The target is lysozyme: MGQIATPEKVAQWFVEDVHEAEQCVIRYFNGSEMPQPVFDSTVSLVFNVGCYGTRWNAKANRPTAIARYSQAGDWLGTCEHIADFRMAGGKVSKGLENRRKKEQTWCLTYRQ

The starting design is a minibinder of 84 residues: NVQAVVLFNLFIVKQAKRLGIPSEKPFDDLEEELEAIAAEEDEEEKERKLEEFMKKNKDFMDDLTQDVLYEMLKNREFRRRLLQ

Structure prediction before any mutation:
Amino acid sequence: MGQIATPEKVAQWFVEDVHEAEQCVIRYFNGSEMPQPVFDSTVSLVFNVGCYGTRWNAKANRPTAIARYSQAGDWLGTCEHIADFRMAGGKVSKGLENRRKKEQTWCLTYRQ
Amino acid sequence: NVQAVVLFNLFIVKQAKRLGIPSEKPFDDLEEELEAIAAEEDEEEKERKLEEFMKKNKDFMDDLTQDVLYEMLKNREFRRRLLQ
């Protein structure tokens, strides 16, 4: 968030954060080639998790599965790997799991 | 920053009203309370009021925040209108 808080600034921060997530998906997840539901659901994931954490597996020192599948244009794999991001404080979070399921269902509508 | 937290919660309540999200708590009452906290000029009193608000409402606001953020991310036209 910015240094000086105003109601207008909060709306601006939200819109800017969405834009940053969109740019991340374009740059690192092959977003320009994505079907719209895949793009939108991946943006939602990145907004919630963060660009670095969504694209890079620091423990394994390699790209995440979702980054690899999306770069290969494999949208089914992309949508399925949304579920990988369910951890908070080292434990599976039911709240995150529920949100991931909504995002995954949304993503998979690209097949329709 | 106390004011940033107050204004974020107010933003969430306002967007929940515009999105028509069902709620057990009246959004108008929450909005009025948060606006009063935001208008408080005494920083210590503002913080105390925020703490009281959160003691009553934290779980509700956490759930509402997730619902609102998801719906806004899903609705591109809504996001486009936020700054108009």

The site is mostly helical. On the target, V10, A11, F14, V15, V18 and F47 offer a nonpolar surface, accompanied by the acids E22 and D40 and by a stretch carrying R99, K102, E103 and W106. The binder meets these with its first, third and fourth helices.

Nothing here is measured: every structure is a prediction, and every effect on binding is judged from the modelled complex. Each round makes substitutions in the binder and compares the result with the parent sequence, the best design up to that point.

## Round 1: position 73

L73->R is computed to be strongly unfavorable. In the parent sequence, this third-helix leucine rests against the target's V18, S44 and F47. With arginine, the model cannot place the binder reliably, so we have no new contacts to read. A likely reason is the cost of burying a charge on a largely nonpolar surface. We keep leucine.

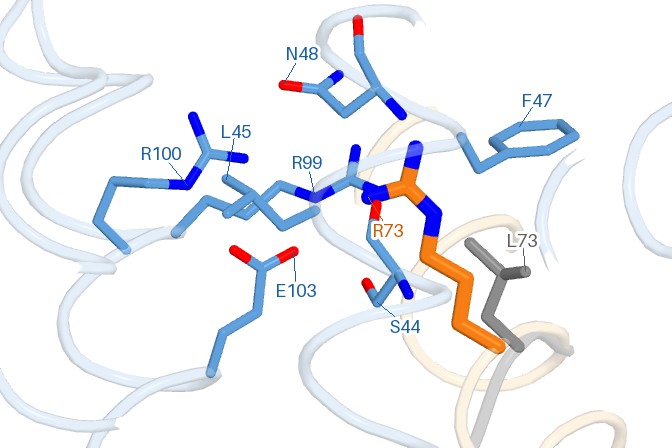
L73->R laid onto the parent's pose near target S44, F47, R99 and E103, with the old side chain gray, the new one orange and target residues blue. Throughout, dashed lines are the polar contacts of just the one model drawn; the text counts only contacts that most of the models share.

## Round 2: position 74

Next door, K74->Y ranks far worse. The lysine lies against target W106, as a long aliphatic chain can against an indole ring. Tyrosine might seem a natural partner for tryptophan, yet no dependable complex emerges. Its rigid ring may not fit where the flexible lysine does, though we have no contacts to confirm that. Lysine stays.

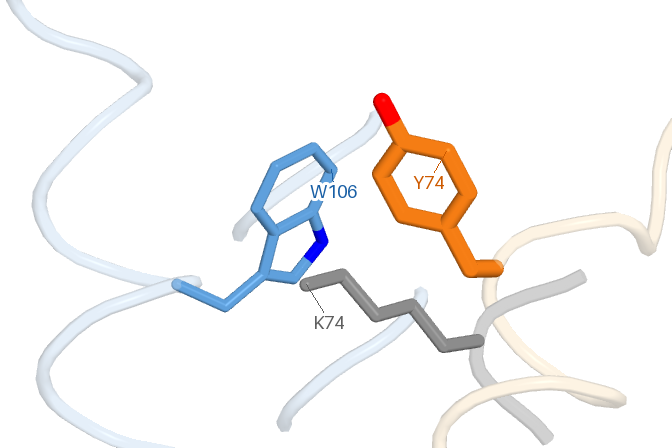
K74->Y beside target W106.

## Round 3: positions 11 and 69

Together, F11->L and L69->K send computed binding sharply down. Binder F11, on the first helix, covers target V10, A11 and F14, while L69, on the third, touches target F14 and F47. The variant has no trustworthy pose and is dropped. Chemistry casts suspicion on the new charge among aromatic rings, but this pair alone cannot separate the two substitutions.

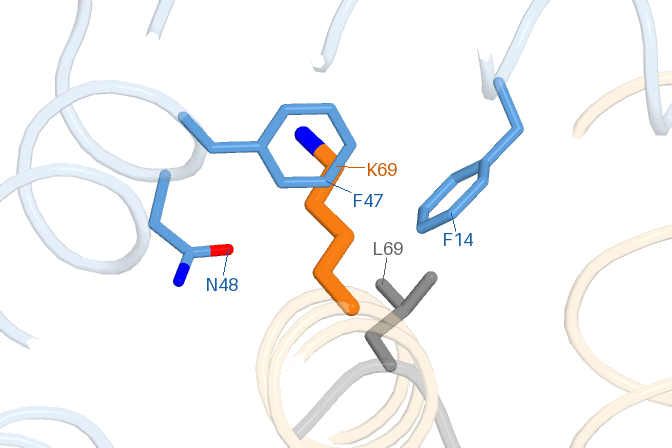
L69->K with target F14, F47 and N48.

## Round 4: position 11

F11->L alone is predicted to improve binding greatly. Leucine touches the same target residues, V10, A11 and F14, and its neighbors join in: binder Q3 reaches target A5, L7 reaches V10, and I12 reaches F14. Binder R76 loses its salt bridge to target E22.

The smaller side chain plausibly lets the whole first helix settle closer. We can also infer that lysine at 69 is the problem in round 3. This variant becomes the parent sequence.

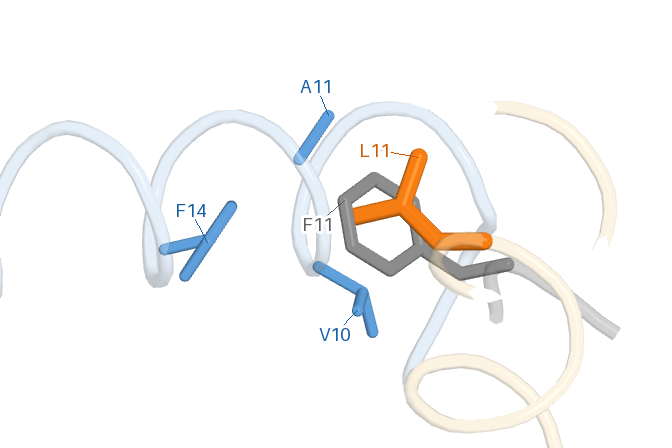
F11->L against target V10, A11 and F14.

## Round 5: positions 1 and 66

With N1->K and Q66->W, the design is expected to be a much weaker binder. Q66, on the third helix, lies along target R99 and hydrogen bonds to both its backbone and E103. Tryptophan merely rests on E103. At the binder's tip, N1 loses a hydrogen bond to the backbone of target Q3, and lysine finds no lasting partner. Binder D67 also loses its salt bridge to target K102. Either substitution could be responsible, and neither is kept.

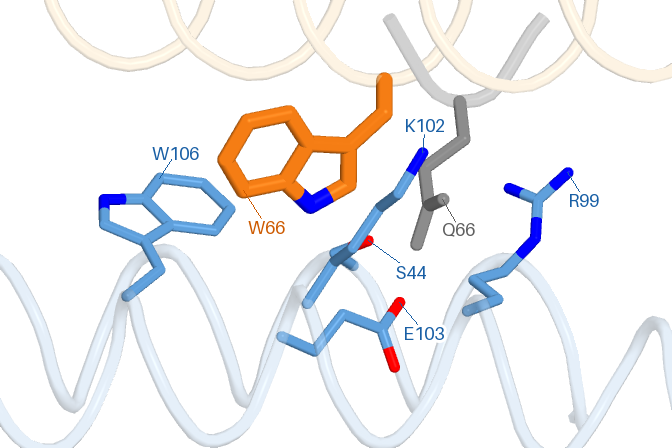
Q66->W among target R99, K102, E103 and W106.

## Round 6: positions 59 and 79

The pair D59->Y and R79->K ranks worse. On the fourth helix, lysine preserves arginine's salt bridge to target E22. On the third, aspartate only grazes target R99, and tyrosine only grazes G95. Farther off, binder I12 leaves target F14 and L83 leaves A11. Removing an acid near R99 may matter, but the local contacts offer no clear explanation. The parent sequence stands.

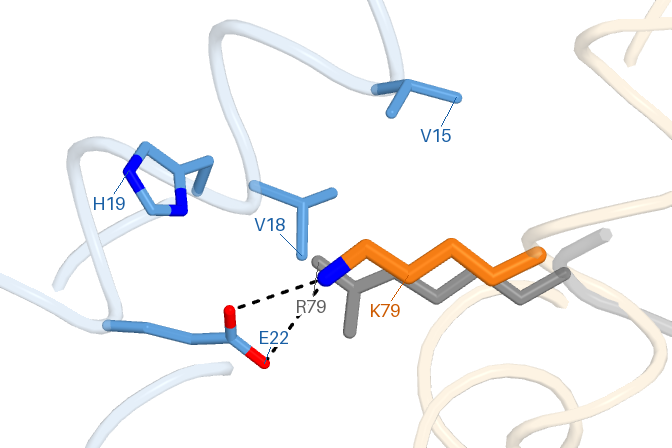
R79->K near target V15, V18, H19 and E22.

## Round 7: positions 79 and 82

R79->L with L82->I leaves computed binding about the same. L79 gives up the salt bridge to target E22 and sits on V18, while I82 adds target A11 to the leucine's contacts with F14 and V15. Binder R76 takes over E22, and D59 pairs with target R99, but I12 and M72 lose contacts with target F14 and V18, respectively. Gains and losses seem to balance, and the pair is not carried forward.

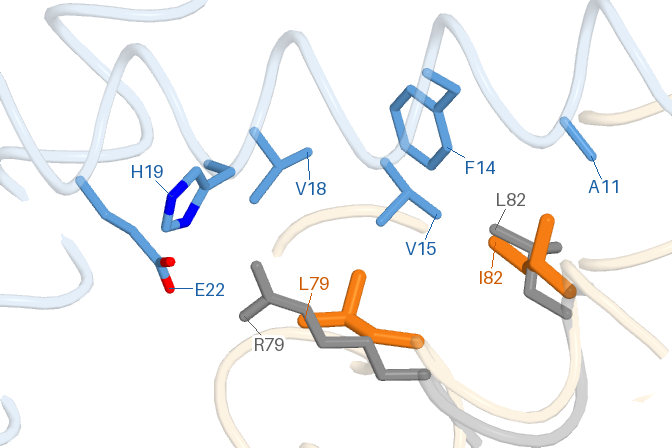
R79->L and L82->I along target A11, F14, V15, V18 and E22.

## Round 8: position 69

L69->M is predicted to impair binding. In the current parent sequence, leucine sits on target V18, S44 and F47, and methionine touches exactly the same residues. The contacts therefore do not explain the decline. Perhaps branched leucine fills the space more snugly than a flexible, unbranched chain. Leucine remains.

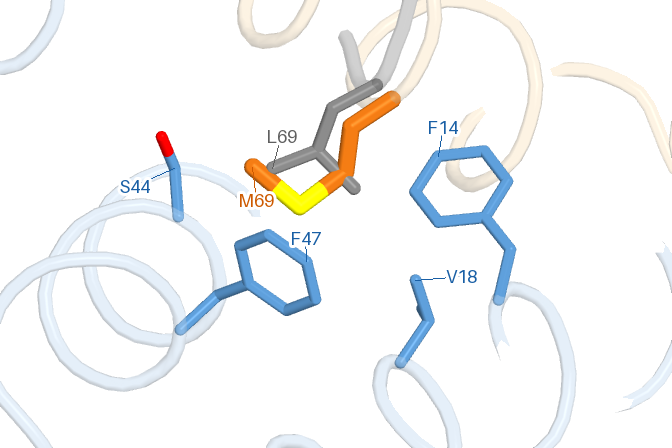
L69->M with target F14, V18, S44 and F47.

## Round 9: positions 69 and 70

Computed binding falls steeply with L69->F and Y70->M. Phenylalanine keeps the leucine's partners and adds target F14 and V43, and methionine stays on target W106, where tyrosine sits in the parent. Meanwhile, binder L11 and I12 both lose target F14.

So touching more residues at one position need not help. The larger ring may crowd out the first helix, although losing the tyrosine ring could also contribute. We discard both.

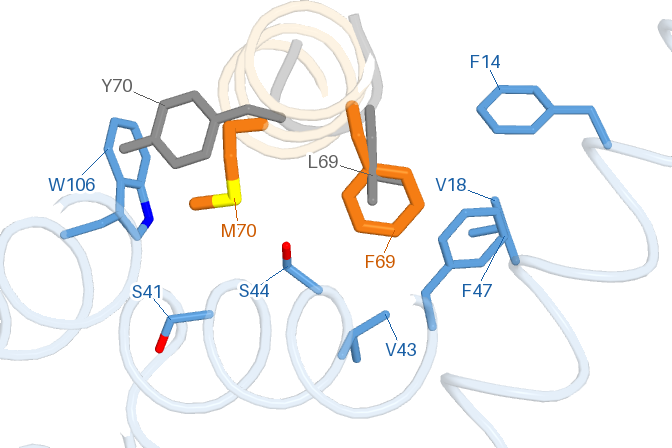
L69->F and Y70->M with target F14, V18, V43, F47 and W106.

## Round 10: positions 69 and 82

Combining L69->N with L82->R is computed to be highly unfavorable. The parent's leucines cover target V18, S44 and F47 from the third helix, and F14 and V15 from the fourth. The variant settles into no reliable arrangement. Both substitutions put polar groups against greasy surface, where shedding water probably earns little in return, but we cannot divide the blame. Both leucines stay.

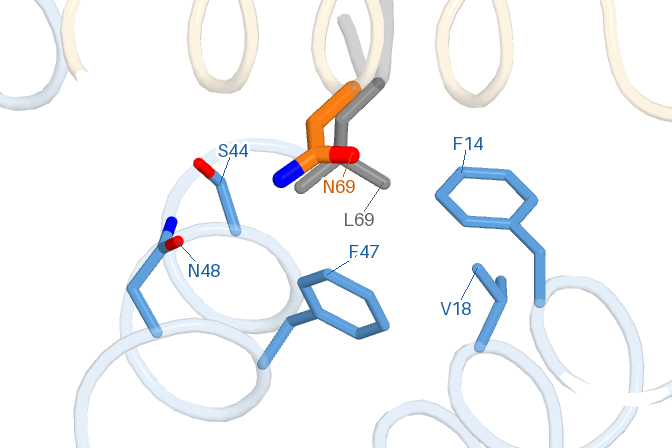
L69->N near target F14, V18, S44, F47 and N48.

## Round 11: position 66

Q66->L gives what is expected to be a weaker binder. Leucine is close to glutamine in size, but its side chain cannot hydrogen bond. It leans on target K102, the bonds to the R99 backbone and E103 disappear, and binder D63 loses its salt bridge to R99. This single substitution suggests that the position benefits from a polar group. We retain glutamine.

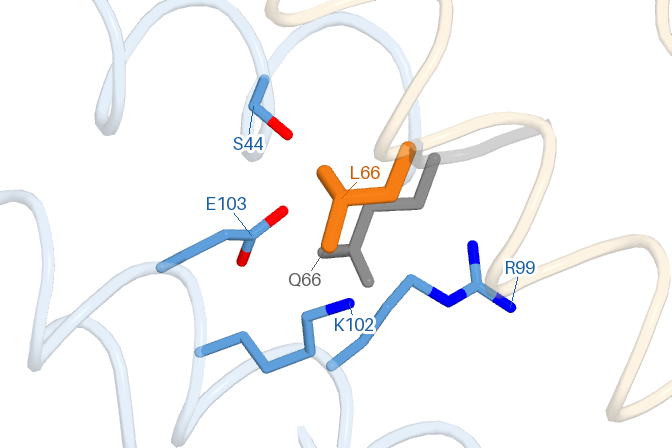
Q66->L beside target R99, K102 and E103.

## Round 12: positions 66 and 69

Q66->S together with L69->T ranks far worse. Serine still touches target R99 but makes neither of glutamine's hydrogen bonds. Threonine only brushes target F14 and F47, where leucine is seated on V18, S44 and F47. The binder's acids rearrange, with D62 hydrogen bonding to R99 through backbone and D63 switching from R99 to K102. That apparently cannot make up for shortening both side chains, and the variant is set aside.

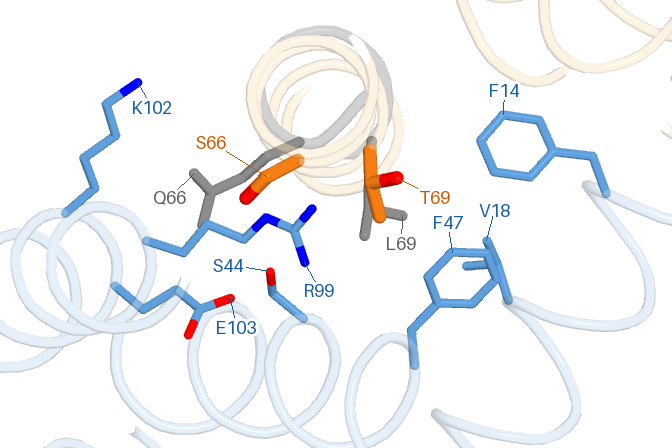
Q66->S and L69->T with target F14, V18, F47, R99 and E103.

## Round 13: positions 4 and 11

A4->S with L11->F is predicted to impair binding severely. Position 4, on the first helix, is marginal either way: alanine skims target A5 and V10, serine A5 and W13. Phenylalanine keeps leucine's partners, V10, A11 and F14, but binder Q3 and I12 lose the contacts gained in round 4, and Q66 loses its bond to the target R99 backbone. Since round 4 isolates position 11, the returning ring is the likelier cause. Neither substitution is kept.

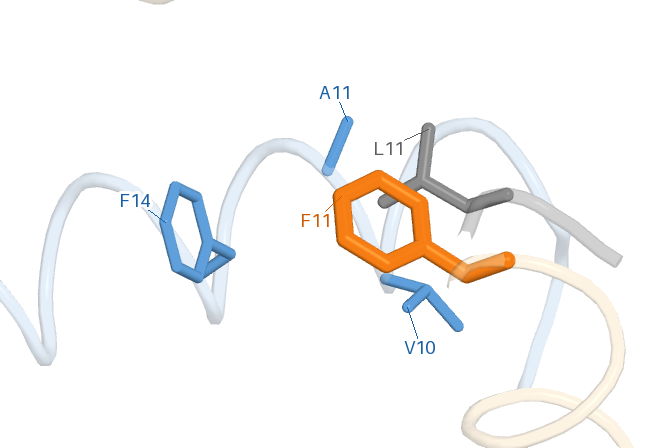
L11->F against target V10, A11 and F14.

## Round 14: positions 69 and 83

With L69->V and L83->R, computed binding goes down. The shorter valine touches target F14 and F47 but no longer reaches V18 or S44. Near the end of the fourth helix, leucine covers target A11, Q12 and V15, whereas arginine holds only V15. Both positions lose coverage, so either could account for the decline. The parent sequence is unchanged.

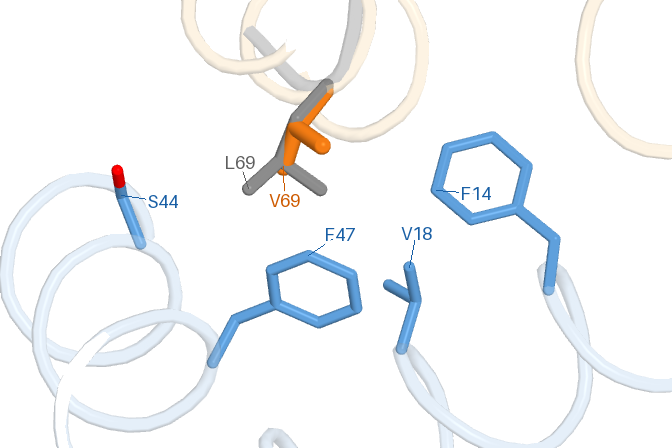
L69->V with target F14, V18, S44 and F47.

## Round 15: positions 8 and 79

F8->Y plus R79->M is computed to be unfavorable. Binder F8, on the first helix, touches target V10, W13 and F14, and tyrosine loses W13. Methionine trades the salt bridge with target E22 for contact with V18, while binder R76 pairs with both E22 and D40. However, binder M72, L82 and L83 each give up some nonpolar contact. The added hydroxyl may suit this greasy patch poorly, but its effect is not isolated. We adopt neither.

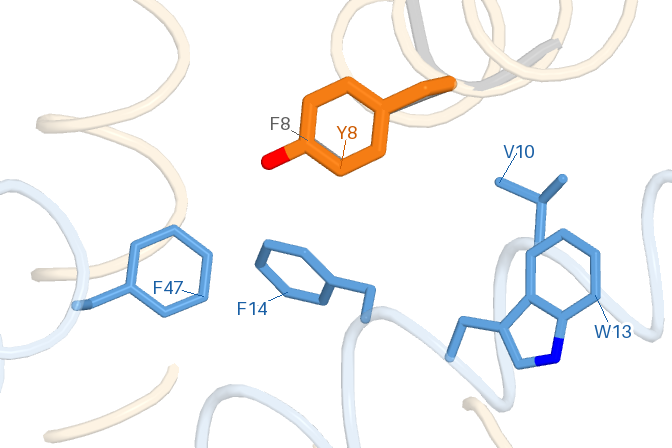
F8->Y among target V10, W13, F14 and F47.

## Round 16: positions 66 and 83

Q66->S with L83->P ranks about level with the parent sequence. This time serine hydrogen bonds to target N48 and R99, while proline, a poor helix former, abandons target A11, Q12 and V15. The binder shifts, bringing its F78 onto target F14, V15 and V18 and breaking the bridge between its R79 and target E22.

In this altered pose, a small polar residue can evidently serve at 66, which hints that threonine at 69 weighs heavily in round 12. The variant is not taken forward.

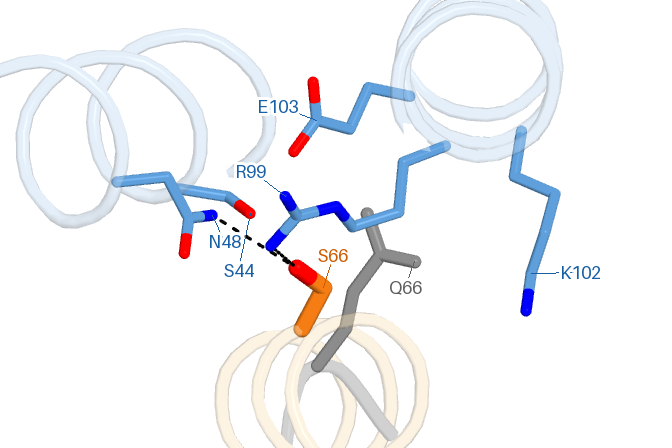
Q66->S near target S44, N48, R99 and E103.

## Round 17: positions 79 and 83

R79->L with L83->T is expected to make a stronger binder. Leucine exchanges the salt bridge to target E22 for a seat on F14, V15 and V18, and threonine preserves the contacts with target A11, Q12 and V15. Binder R76 pairs with E22 and D40, and D59 with target R99, although binder L11, I12 and M72 each lose some contact.

A reasonable reading is that R76 can handle the acids while position 79 covers nonpolar surface. But R79->L brings no net gain alongside I82 in round 7, so the credit belongs to the pair. This is our new parent sequence.

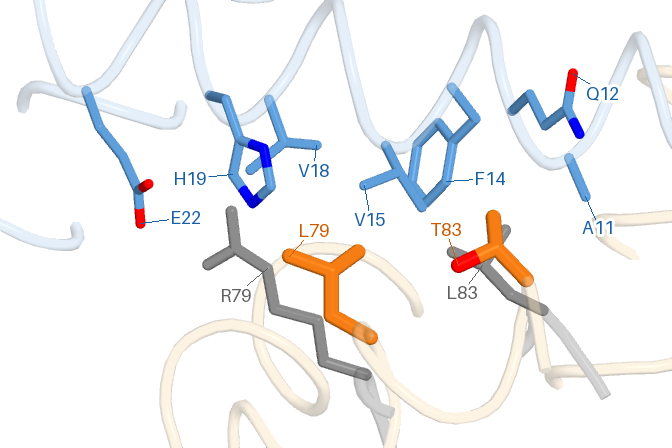
R79->L and L83->T along target A11, Q12, F14, V15, V18 and E22.

## Round 18: positions 51 and 65

E51->A and T65->V make no appreciable difference to predicted binding. Both lie on the third helix. Neither glutamate nor alanine at 51 holds on to the target, and valine at 65 just brushes target F47, as threonine does. Binder L11 swaps target F14 for A11. Such peripheral positions probably have little to contribute, and we stay with the parent sequence.

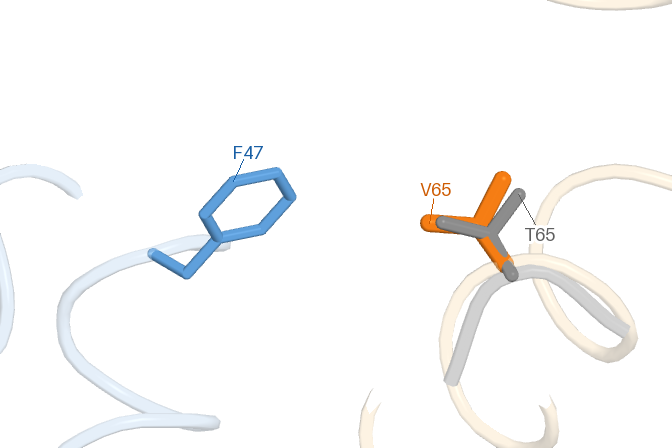
T65->V beside target F47.

## Round 19: position 69

On its own, L69->V ranks worse. As in round 14, valine touches target F14 and F47 and falls short of V18 and S44. Binder Y70, L73 and K74 gain contacts with target K102, S44 and W106, respectively, but D59 and D62 lose their salt bridges to target R99. The shorter side chain seems to let the third helix reseat less favorably. Leucine is kept.

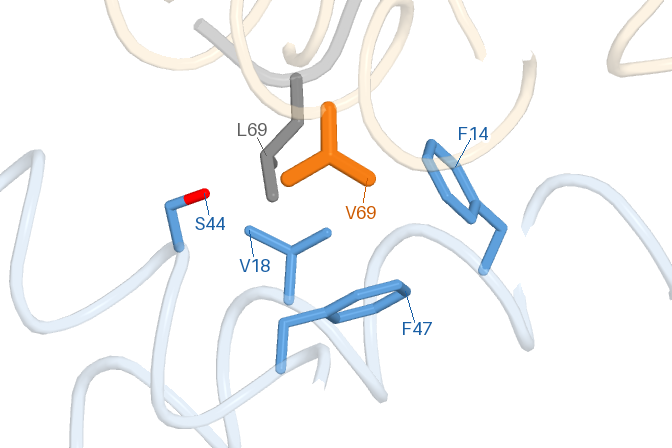
L69->V against target F14, V18, S44 and F47.

## What this target wants

The best design overall is the one from round 17: NVQAVVLFNLLIVKQAKRLGIPSEKPFDDLEEELEAIAAEEDEEEKERKLEEFMKKNKDFMDDLTQDVLYEMLKNREFLRRLTQ

It carries F11->L, R79->L and L83->T, has a confidently predicted interface, and ranks far better than the starting design.

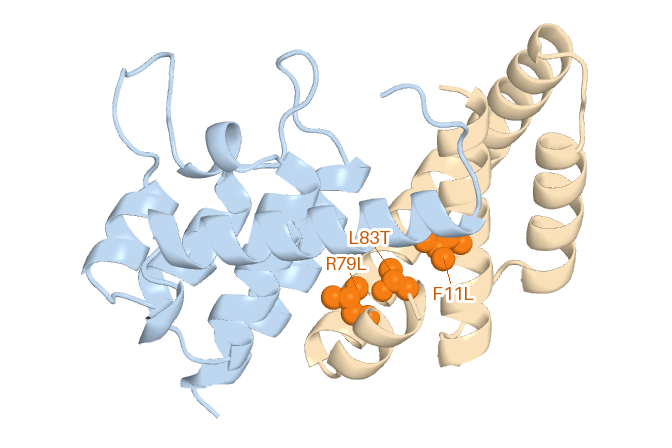
The whole final complex, with the target pale blue, the binder pale orange and the side chains that differ from the start as orange spheres.

The predictions favor well-fitted nonpolar side chains over target V10, F14, V15, V18 and F47. The clearest preferences are leucine over phenylalanine at binder position 11, and leucine at 69, where every variant with a replacement ranks worse. Binder L7, F8, M72, L73 and L82 extend this surface, and L79 with T83 is favored as a pair.

Around that core, the modelled interface relies on complementary chemistry. Binder R76 meets target E22 and D40, the aspartates at 59, 62 and 63 meet target R99, and D67 meets K102. Position 66 appears to want a polar hydrogen-bonding side chain, with glutamine suiting this pose, while Y70 and L73 lie against target W106.

The predictions argue against charged or polar groups at 69, arginine at 73, tyrosine at 74 and a nonpolar residue at 66. Within the core they favor the right size and shape over extra bulk, since a side chain can keep all its own contacts while its neighbors lose theirs.